Q: What is the target?

A: It is 6-carboxy-5,6,7,8-tetrahydropterin synthase from Planctomycetota, possibly one domain of it.

Q: Here is the target sequence: MAAMLLTREFSFEAAHHLTKLPSGPEPVHGHTWRLNVTLEGPVQPDGMVFDFVKLGDVVEKKVLKKLDHADLNRVVANPSAERVALWVWKQLEALPLLSAVQVWECEGCSVTYRGEREKERV

And here is the starting design, a helical minibinder: MSLEEEIEEELKKEGYSEEELELYFEQYPEQRDKVLRRVARRYKREKPDSRLYRLLKRYLRRRR

Folding the sequences together gives this model.
Amino acid sequence: MAAMLLTREFSFEAAHHLTKLPSGPEPVHGHTWRLNVTLEGPVQPDGMVFDFVKLGDVVEKKVLKKLDHADLNRVVANPSAERVALWVWKQLEALPLLSAVQVWECEGCSVTYRGEREKERV
Amino acid sequence: MSLEEEIEEELKKEGYSEEELELYFEQYPEQRDKVLRRVARRYKREKPDSRLYRLLKRYLRRRR
Repeated sequence: MAAMLLTREFSFEAAHHLTKLPSGPEPVHGHTWRLNVTLEGPVQPDGMVFDFVKLGDVVEKKVLKKLDHADLNRVVANPSAERVALWVWKQLEALPLLSAVQVWECEGCSVTYRGEREKERV
Repeated sequence: MSLEEEIEEELKKEGYSEEELELYFEQYPEQRDKVLRRVARRYKREKPDSRLYRLLKRYLRRRR
């Protein structure tokens, strides 16, 4: 069975500011964030890797309800794109087939997190 | 209770709904151990003394 990468894109509106810049905290500003969630796996007998609607429902419940129309500083400490990506991964860590989380802070500016490496023992 | 049932009970205490347990751990059985290893690695870092981590470690050790 060939494995495929399935990605669903999301967007949300949120304010943030970085708090530890050398010049001091920057002003609060809002913008549109984009989020890609990627699953990896074989095509199942129903013809899908994973149901896009179910993926959307999970991300809405676990991520977007907390981030959309929010001040990210109330959810994520010093919310850089990197820290937002780590936070999103944690919310989705039990999602089967989870392969990557990608966060876009601006057009052309993204961070991708692929999870912890298998070297770490349990 | 079986080890698997004890793990499910502890996952419910951590906030997983019955629907989430079905979706995450039963509908994709070939992914279950991989997902549980991922959860166990986080609990090892963040809550190493938790009952959930101890149960996950026992479960995963037997399946290697």

Where does it sit?

A: Its site on the target includes helical stretches around Lys54 to Lys62 and Trp89 to Leu92, loops carrying Phe50 and Glu93 to Leu98, and the tail ending at Val122. All structures here are models, and computation alone decides whether a replacement strengthens, weakens or maintains binding.

Q: With glutamine in place of Glu20 and lysine in place of Arg38, is the binder tighter or looser?

A: Looser, by prediction, with no reliable placement on the target. Glu20, in binder helix 2, forms a salt bridge with target Lys62. Arg38, in helix 3, rests against target Trp89 and hydrogen-bonds to the backbone of Glu93 and Leu95. Glutamine lacks the charge and lysine the branched hydrogen-bonding tip, so either could be responsible.

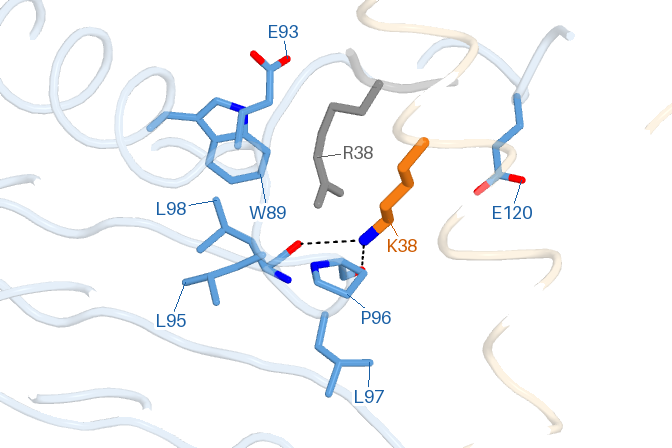
Lysine in place of Arg38 near target Trp89, Glu93 and Leu95, with the old side chain gray, the new one orange and target residues blue. Only one of the repeated predictions is pictured each time, with dashes for its possible hydrogen bonds; the discussion ignores those that don't recur across predictions.

Q: Is the starting design improved by leucine in place of Glu19?

A: It appears not; predicted binding worsens and the docking becomes uncertain. This helix 2 glutamate has no consistent target partner, so the contacts do not explain the decline.

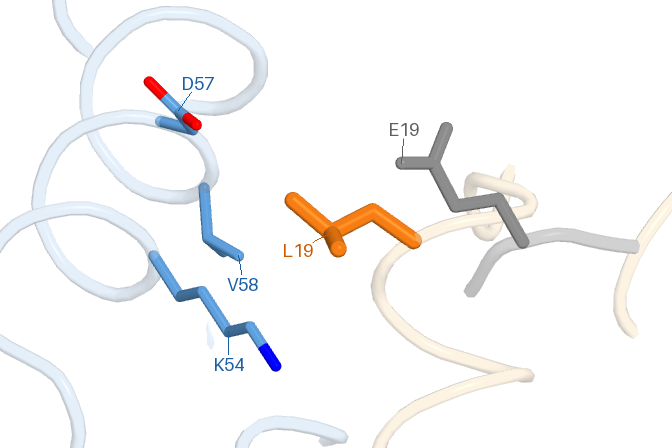
Leucine in place of Glu19, with target Lys54, Asp57 and Val58.

Q: Is glutamine in place of Val35 deleterious?

A: Yes, it is predicted to be, and no dependable complex emerges. Val35 in helix 3 lies against target Ala94. A longer, polar side chain probably fits that small nonpolar contact poorly.

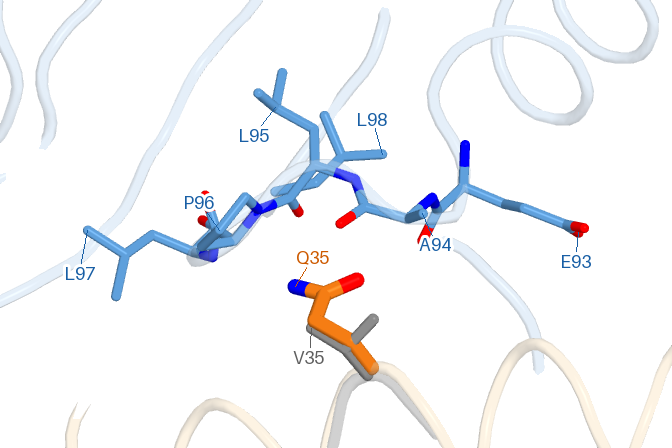
Glutamine in place of Val35, overlaid on the earlier pose beside target Glu93 to Leu98.

Q: Does methionine in place of Tyr24 give a tighter or a looser binder?

A: Far tighter in the prediction, and this mutant becomes the current lead. In helix 2, tyrosine touches target Val58, Ala94, Leu95 and Pro96, while methionine keeps only Ala94. Elsewhere, binder Tyr16 gains a hydrogen bond to target Glu93, Glu20 settles against target Lys62, and Glu19 approaches the like-charged target Asp57. A slimmer, flexible side chain may let the helix seat better despite touching less itself.

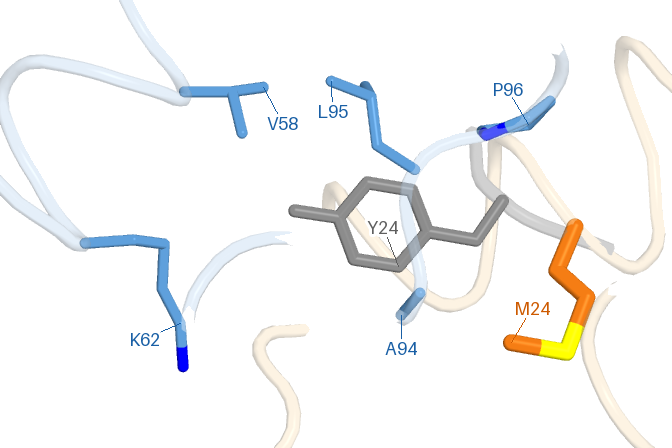
Methionine in place of Tyr24, with target Val58, Ala94, Leu95 and Pro96.

Q: Is the current lead improved by tyrosine in place of Ala40?

A: It appears not; computed binding worsens. Both residues meet target Val122 from helix 3, so the ring adds bulk without a new partner and may crowd the tail. Binder Glu19 moves away from target Asp57, but the mutant still falls behind.

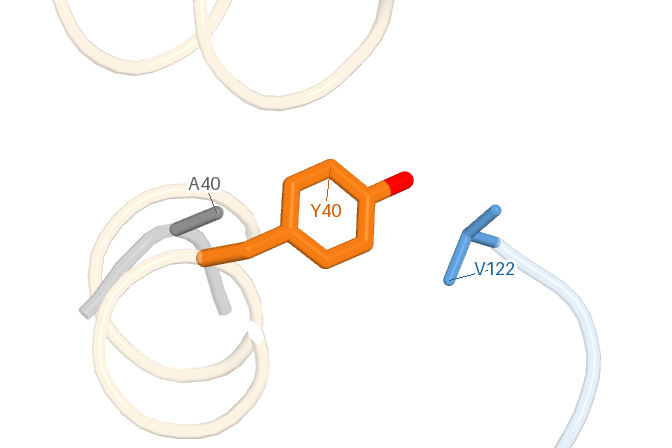
Tyrosine in place of Ala40, beside target Val122.

Q: Is methionine in place of Gln31 deleterious?

A: Yes, the prediction is for weaker binding. Either side chain in helix 3 lies against target Pro96 and Leu97. Binder Val35 even gains contact with Pro96, and Glu19 leaves the vicinity of target Asp57, so the contacts offer no clear reason.

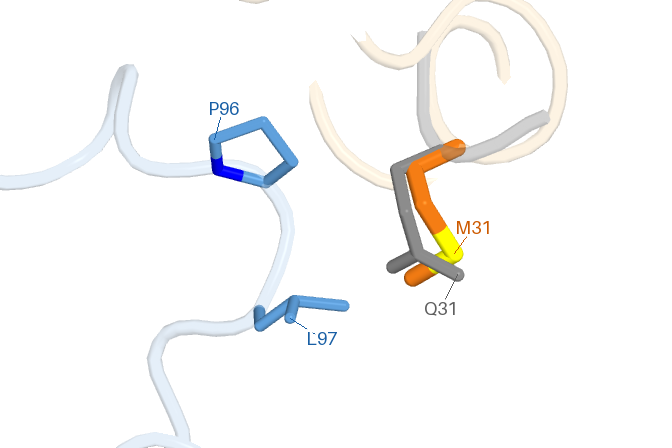
Methionine in place of Gln31, with target Pro96 and Leu97.

Q: Is the mutant with phenylalanine in place of Glu19 and aspartate in place of Leu23 tighter or looser?

A: It is predicted to be looser. Phe19 avoids the repulsion from target Asp57 but finds no lasting partner. Leu23, also in helix 2, covers target Phe50, Lys54 and Pro96; aspartate keeps Pro96 and pairs with Lys54, but gives up Phe50. Binder Glu20, Gln27 and Tyr28 lose contacts too. Charge may suit this hydrophobic patch poorly, though neither replacement is isolated here.

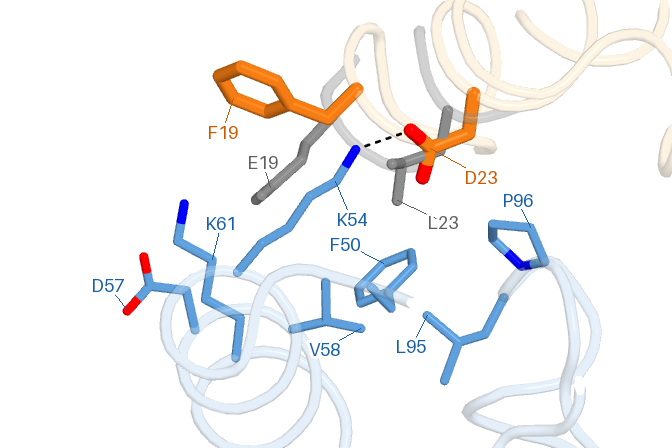
Aspartate in place of Leu23 and phenylalanine in place of Glu19, with target Phe50, Lys54, Asp57 and Pro96.

Q: Is the binder improved by leucine in place of Tyr16 together with glycine in place of Ala40?

A: It appears so; predicted binding strengthens, and both enter the current lead. In the loop before helix 2, Leu16 retains the contact with target Ala94 but forgoes tyrosine's hydrogen bond to Glu93. Gly40 only grazes target Val122, whose backbone now hydrogen-bonds to binder Arg61, while binder Glu20 leaves target Ala94. Less bulk might let the tail settle, but the credit belongs to the pair.

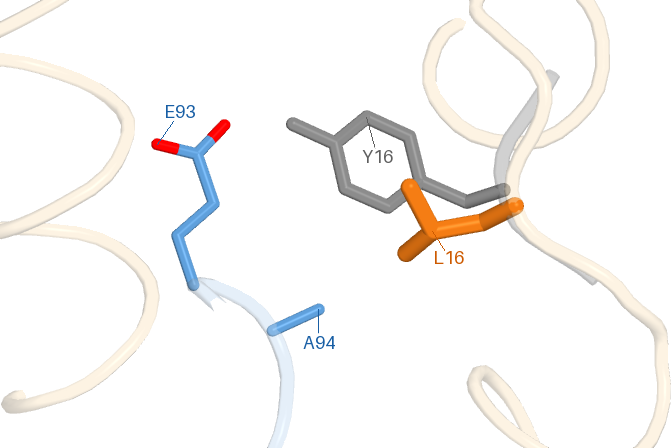
Leucine in place of Tyr16, with target Glu93 and Ala94.

Q: Are tryptophan in place of Glu20 and isoleucine in place of Lys57 deleterious?

A: Yes, severely so in the prediction. Trp20 trades the salt bridge with target Lys62 for contact with Val58 and Leu95. The interface rearranges: binder Glu18 pairs with target Lys61 and Lys62 and Met24 reaches target Phe50, but binder Leu23 leaves Phe50 and Pro96, and Gln27 loses its bond to target Lys54. Position 57, in helix 4, hardly reaches target Val122 either way, making tryptophan the likelier, though unproven, cause.

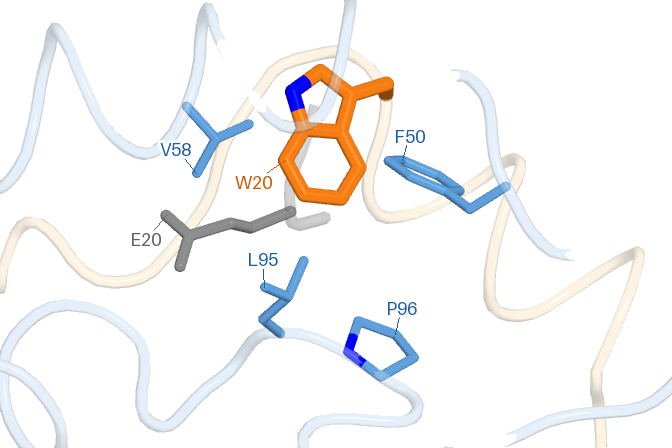
Tryptophan in place of Glu20, with the old binder overlaid on the new pose near target Phe50, Val58, Leu95 and Pro96.

Q: Do lysine in place of Arg38 and alanine in place of Val39 make binding tighter or looser?

A: Much looser, as modelled, with no settled binding position. In the current lead, Arg38 bonds to the backbone of target Glu93 and Leu95, and Val39 rests on Glu93. Lysine's charge may be no substitute for arginine's shape, although the smaller alanine could also contribute.

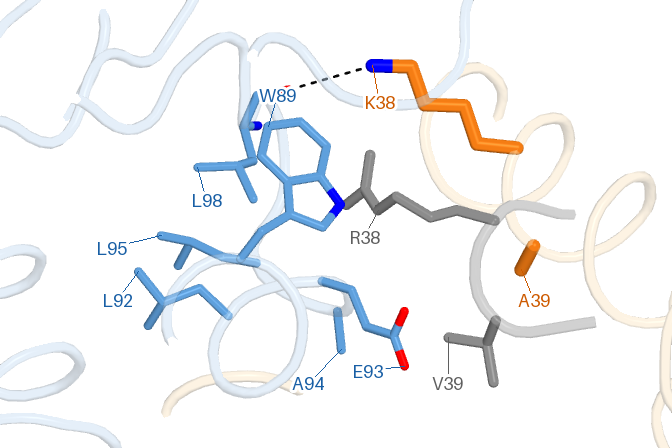
Lysine in place of Arg38 and alanine in place of Val39, with target Trp89, Glu93 and Leu95.

Q: Is the binder improved by phenylalanine in place of Arg38?

A: It appears not; predicted binding falls sharply, and the complex cannot be placed reliably. This single replacement shows that the position matters by itself. A ring could in principle lie against target Trp89, but it cannot donate hydrogen bonds to the backbone of Glu93 and Leu95, which is probably what it lacks.

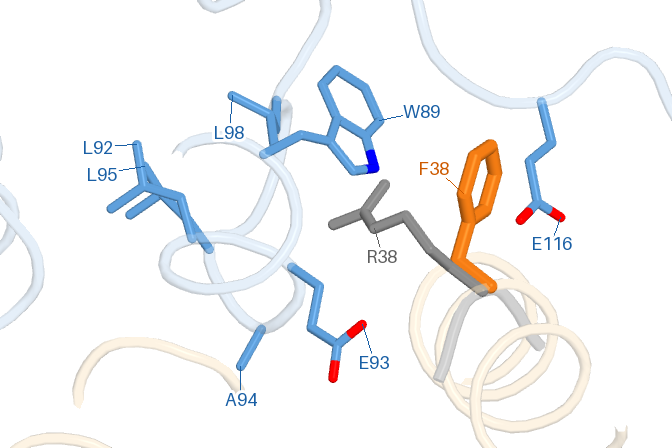
Phenylalanine in place of Arg38, overlaid on the earlier pose near target Trp89, Glu93 and Leu95.

Q: Are phenylalanine in place of Leu16 and arginine in place of Tyr53 deleterious?

A: No, together they are predicted to be about neutral, and the current lead stays. Phe16 touches target Glu93 as well as Ala94, and binder Glu20 regains Ala94. In helix 4, Arg53 swaps tyrosine's packing against target Val122 for a hydrogen bond to its backbone, while binder Arg61 loses its own. Gains and losses may cancel.

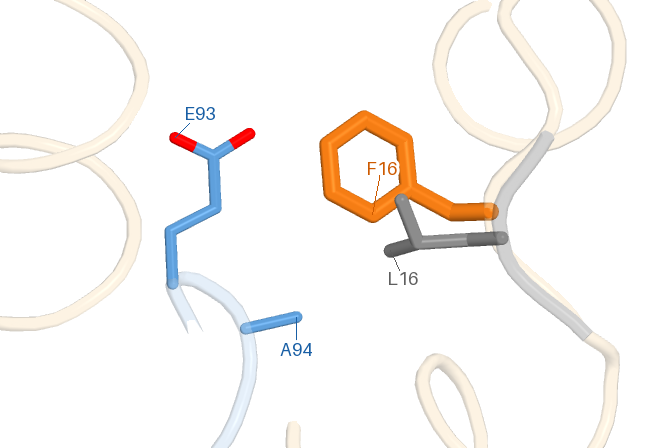
Phenylalanine in place of Leu16, with target Glu93 and Ala94.

Q: With serine in place of Glu20 and lysine in place of Arg42, is the mutant tighter or looser?

A: Far looser by computation, and its position is uncertain. Short, neutral serine cannot reproduce the salt bridge to target Lys62. Arg42 in helix 3 pairs with target Glu93 and lies against Lys90 despite their like charges; lysine may not match that geometry. The two effects cannot be separated.

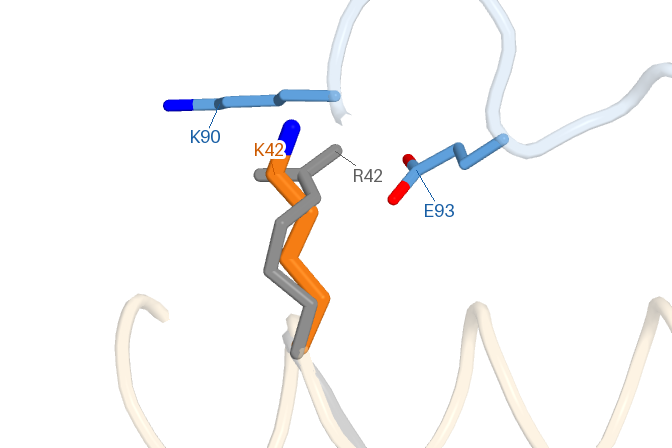
Lysine in place of Arg42, overlaid on the earlier pose beside target Lys90 and Glu93.

Q: Is the binder improved by glutamine in place of Arg38 and histidine in place of Arg42?

A: It appears not; predicted binding is much worse, without a trustworthy pose. Both arginines engage target Glu93, one through its backbone and one through its charge. The replacements are shorter and largely uncharged, so they probably cannot hold that loop.

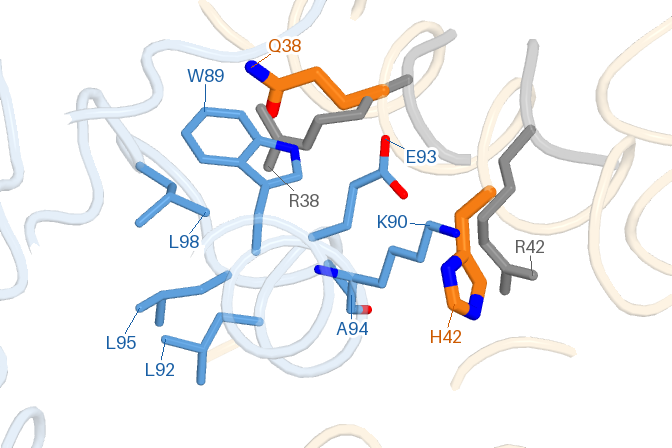
Glutamine in place of Arg38 and histidine in place of Arg42, with target Trp89, Lys90, Glu93 and Leu95.

Q: Is histidine in place of Lys44 deleterious?

A: Yes, modelled binding weakens. From helix 3, lysine hydrogen-bonds to the backbone of target Arg121 and lies along Val122, whereas histidine holds neither. Binder Tyr53, Leu60 and Arg61 also lose Val122, suggesting that the long lysine keeps the tail positioned for them.

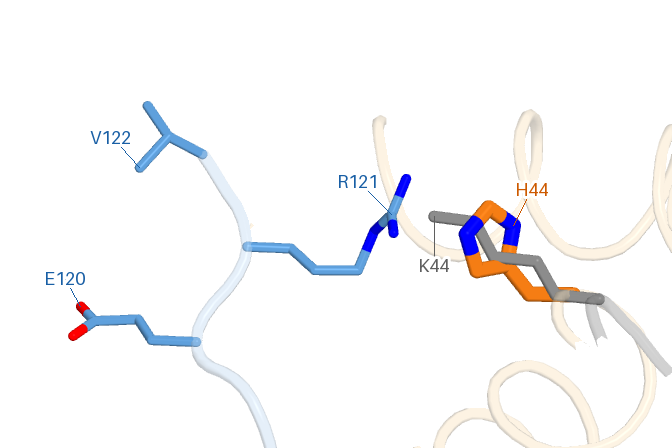
Histidine in place of Lys44, with target Glu120, Arg121 and Val122.

Q: Do aspartate in place of Ser17 and leucine in place of Glu19 give a tighter or a looser binder?

A: Tighter, according to the prediction, and the pair joins the current lead. Ser17, in the loop, has no regular partner, while Glu19 pairs with target Lys61 but sits near the like-charged Asp57. Now Asp17 takes over the Lys61 salt bridge and Leu19 rests on target Val58. Leucine alone fares worse in the starting design, so its value here may depend on Asp17 or on the earlier replacements.

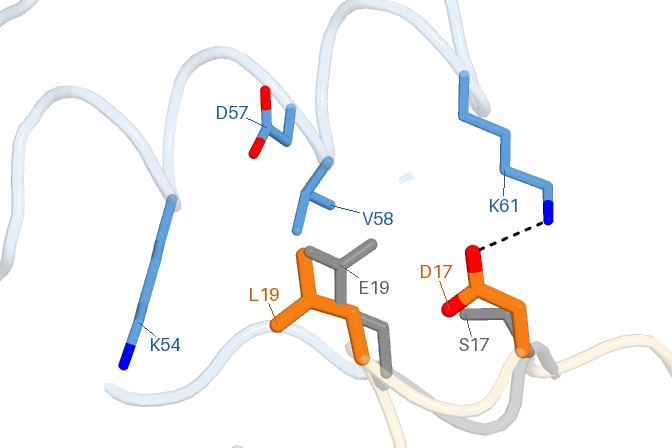
Leucine in place of Glu19 and aspartate in place of Ser17, with target Asp57, Val58 and Lys61.

Q: Is the binder improved by lysine in place of its Arg61?

A: It appears not; predicted binding hardly changes, and arginine stays. Lysine drops the hydrogen bond from helix 4 to the backbone of target Val122, and binder Arg41 leaves target Glu118. These contacts seem dispensable.

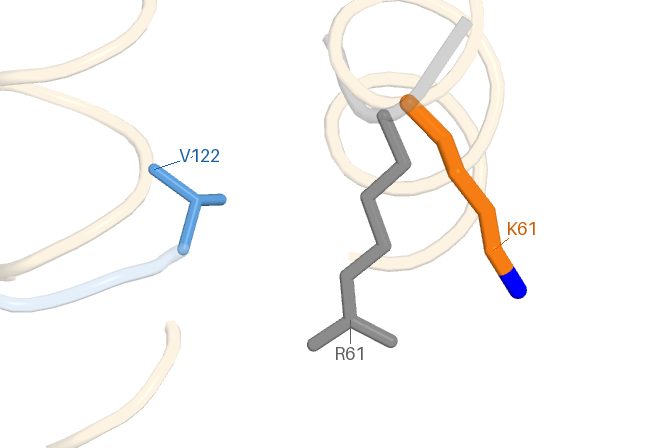
Lysine in place of binder Arg61, near target Val122.

Q: Which design is best overall?

A: The one carrying Leu16, Asp17, Leu19, Met24 and Gly40. It has a confidently modelled interface and is predicted to bind far better than the start.

Its sequence is: MSLEEEIEEELKKEGLDELELELMFEQYPEQRDKVLRRVGRRYKREKPDSRLYRLLKRYLRRRR

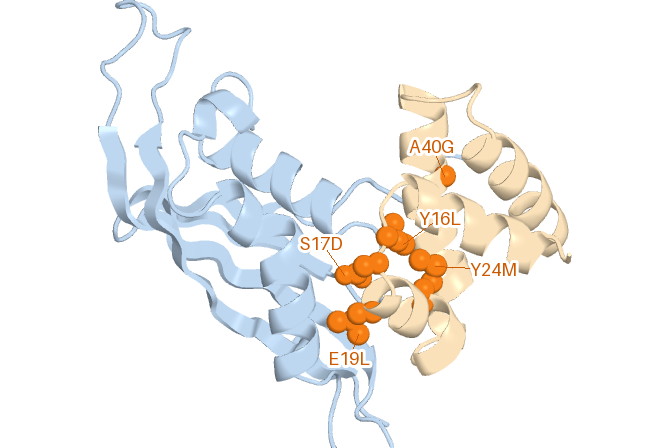
The final complex, with the target pale blue, the binder pale orange and side chains that differ from the start as orange spheres.

Q: What does this target want from a binder?

A: At the target's Glu93 to Leu95 loop, the predictions favor arginine at binder position 38 to bond with the backbone, and a compact nonpolar Val35 against Ala94. They favor methionine over tyrosine at 24, and glutamine over methionine at 31. At the target's tail, they favor the long Lys44 and a small residue at 40, while binder position 61 accepts arginine or lysine.

With evidence only from paired replacements, they also favor Asp17 and Glu20 facing target Lys61 and Lys62, Arg42 facing Glu93, and leucines at 16, 19 and 23 against Ala94, Val58 and the Phe50–Pro96 patch, respectively.

The predictions argue against replacing Arg38 or Lys44, putting glutamine at 35 or adding a ring at 40, and more tentatively against charge at 23 or losing the acid at 20. Extra hydrophobic bulk is no guarantee of better predicted binding here.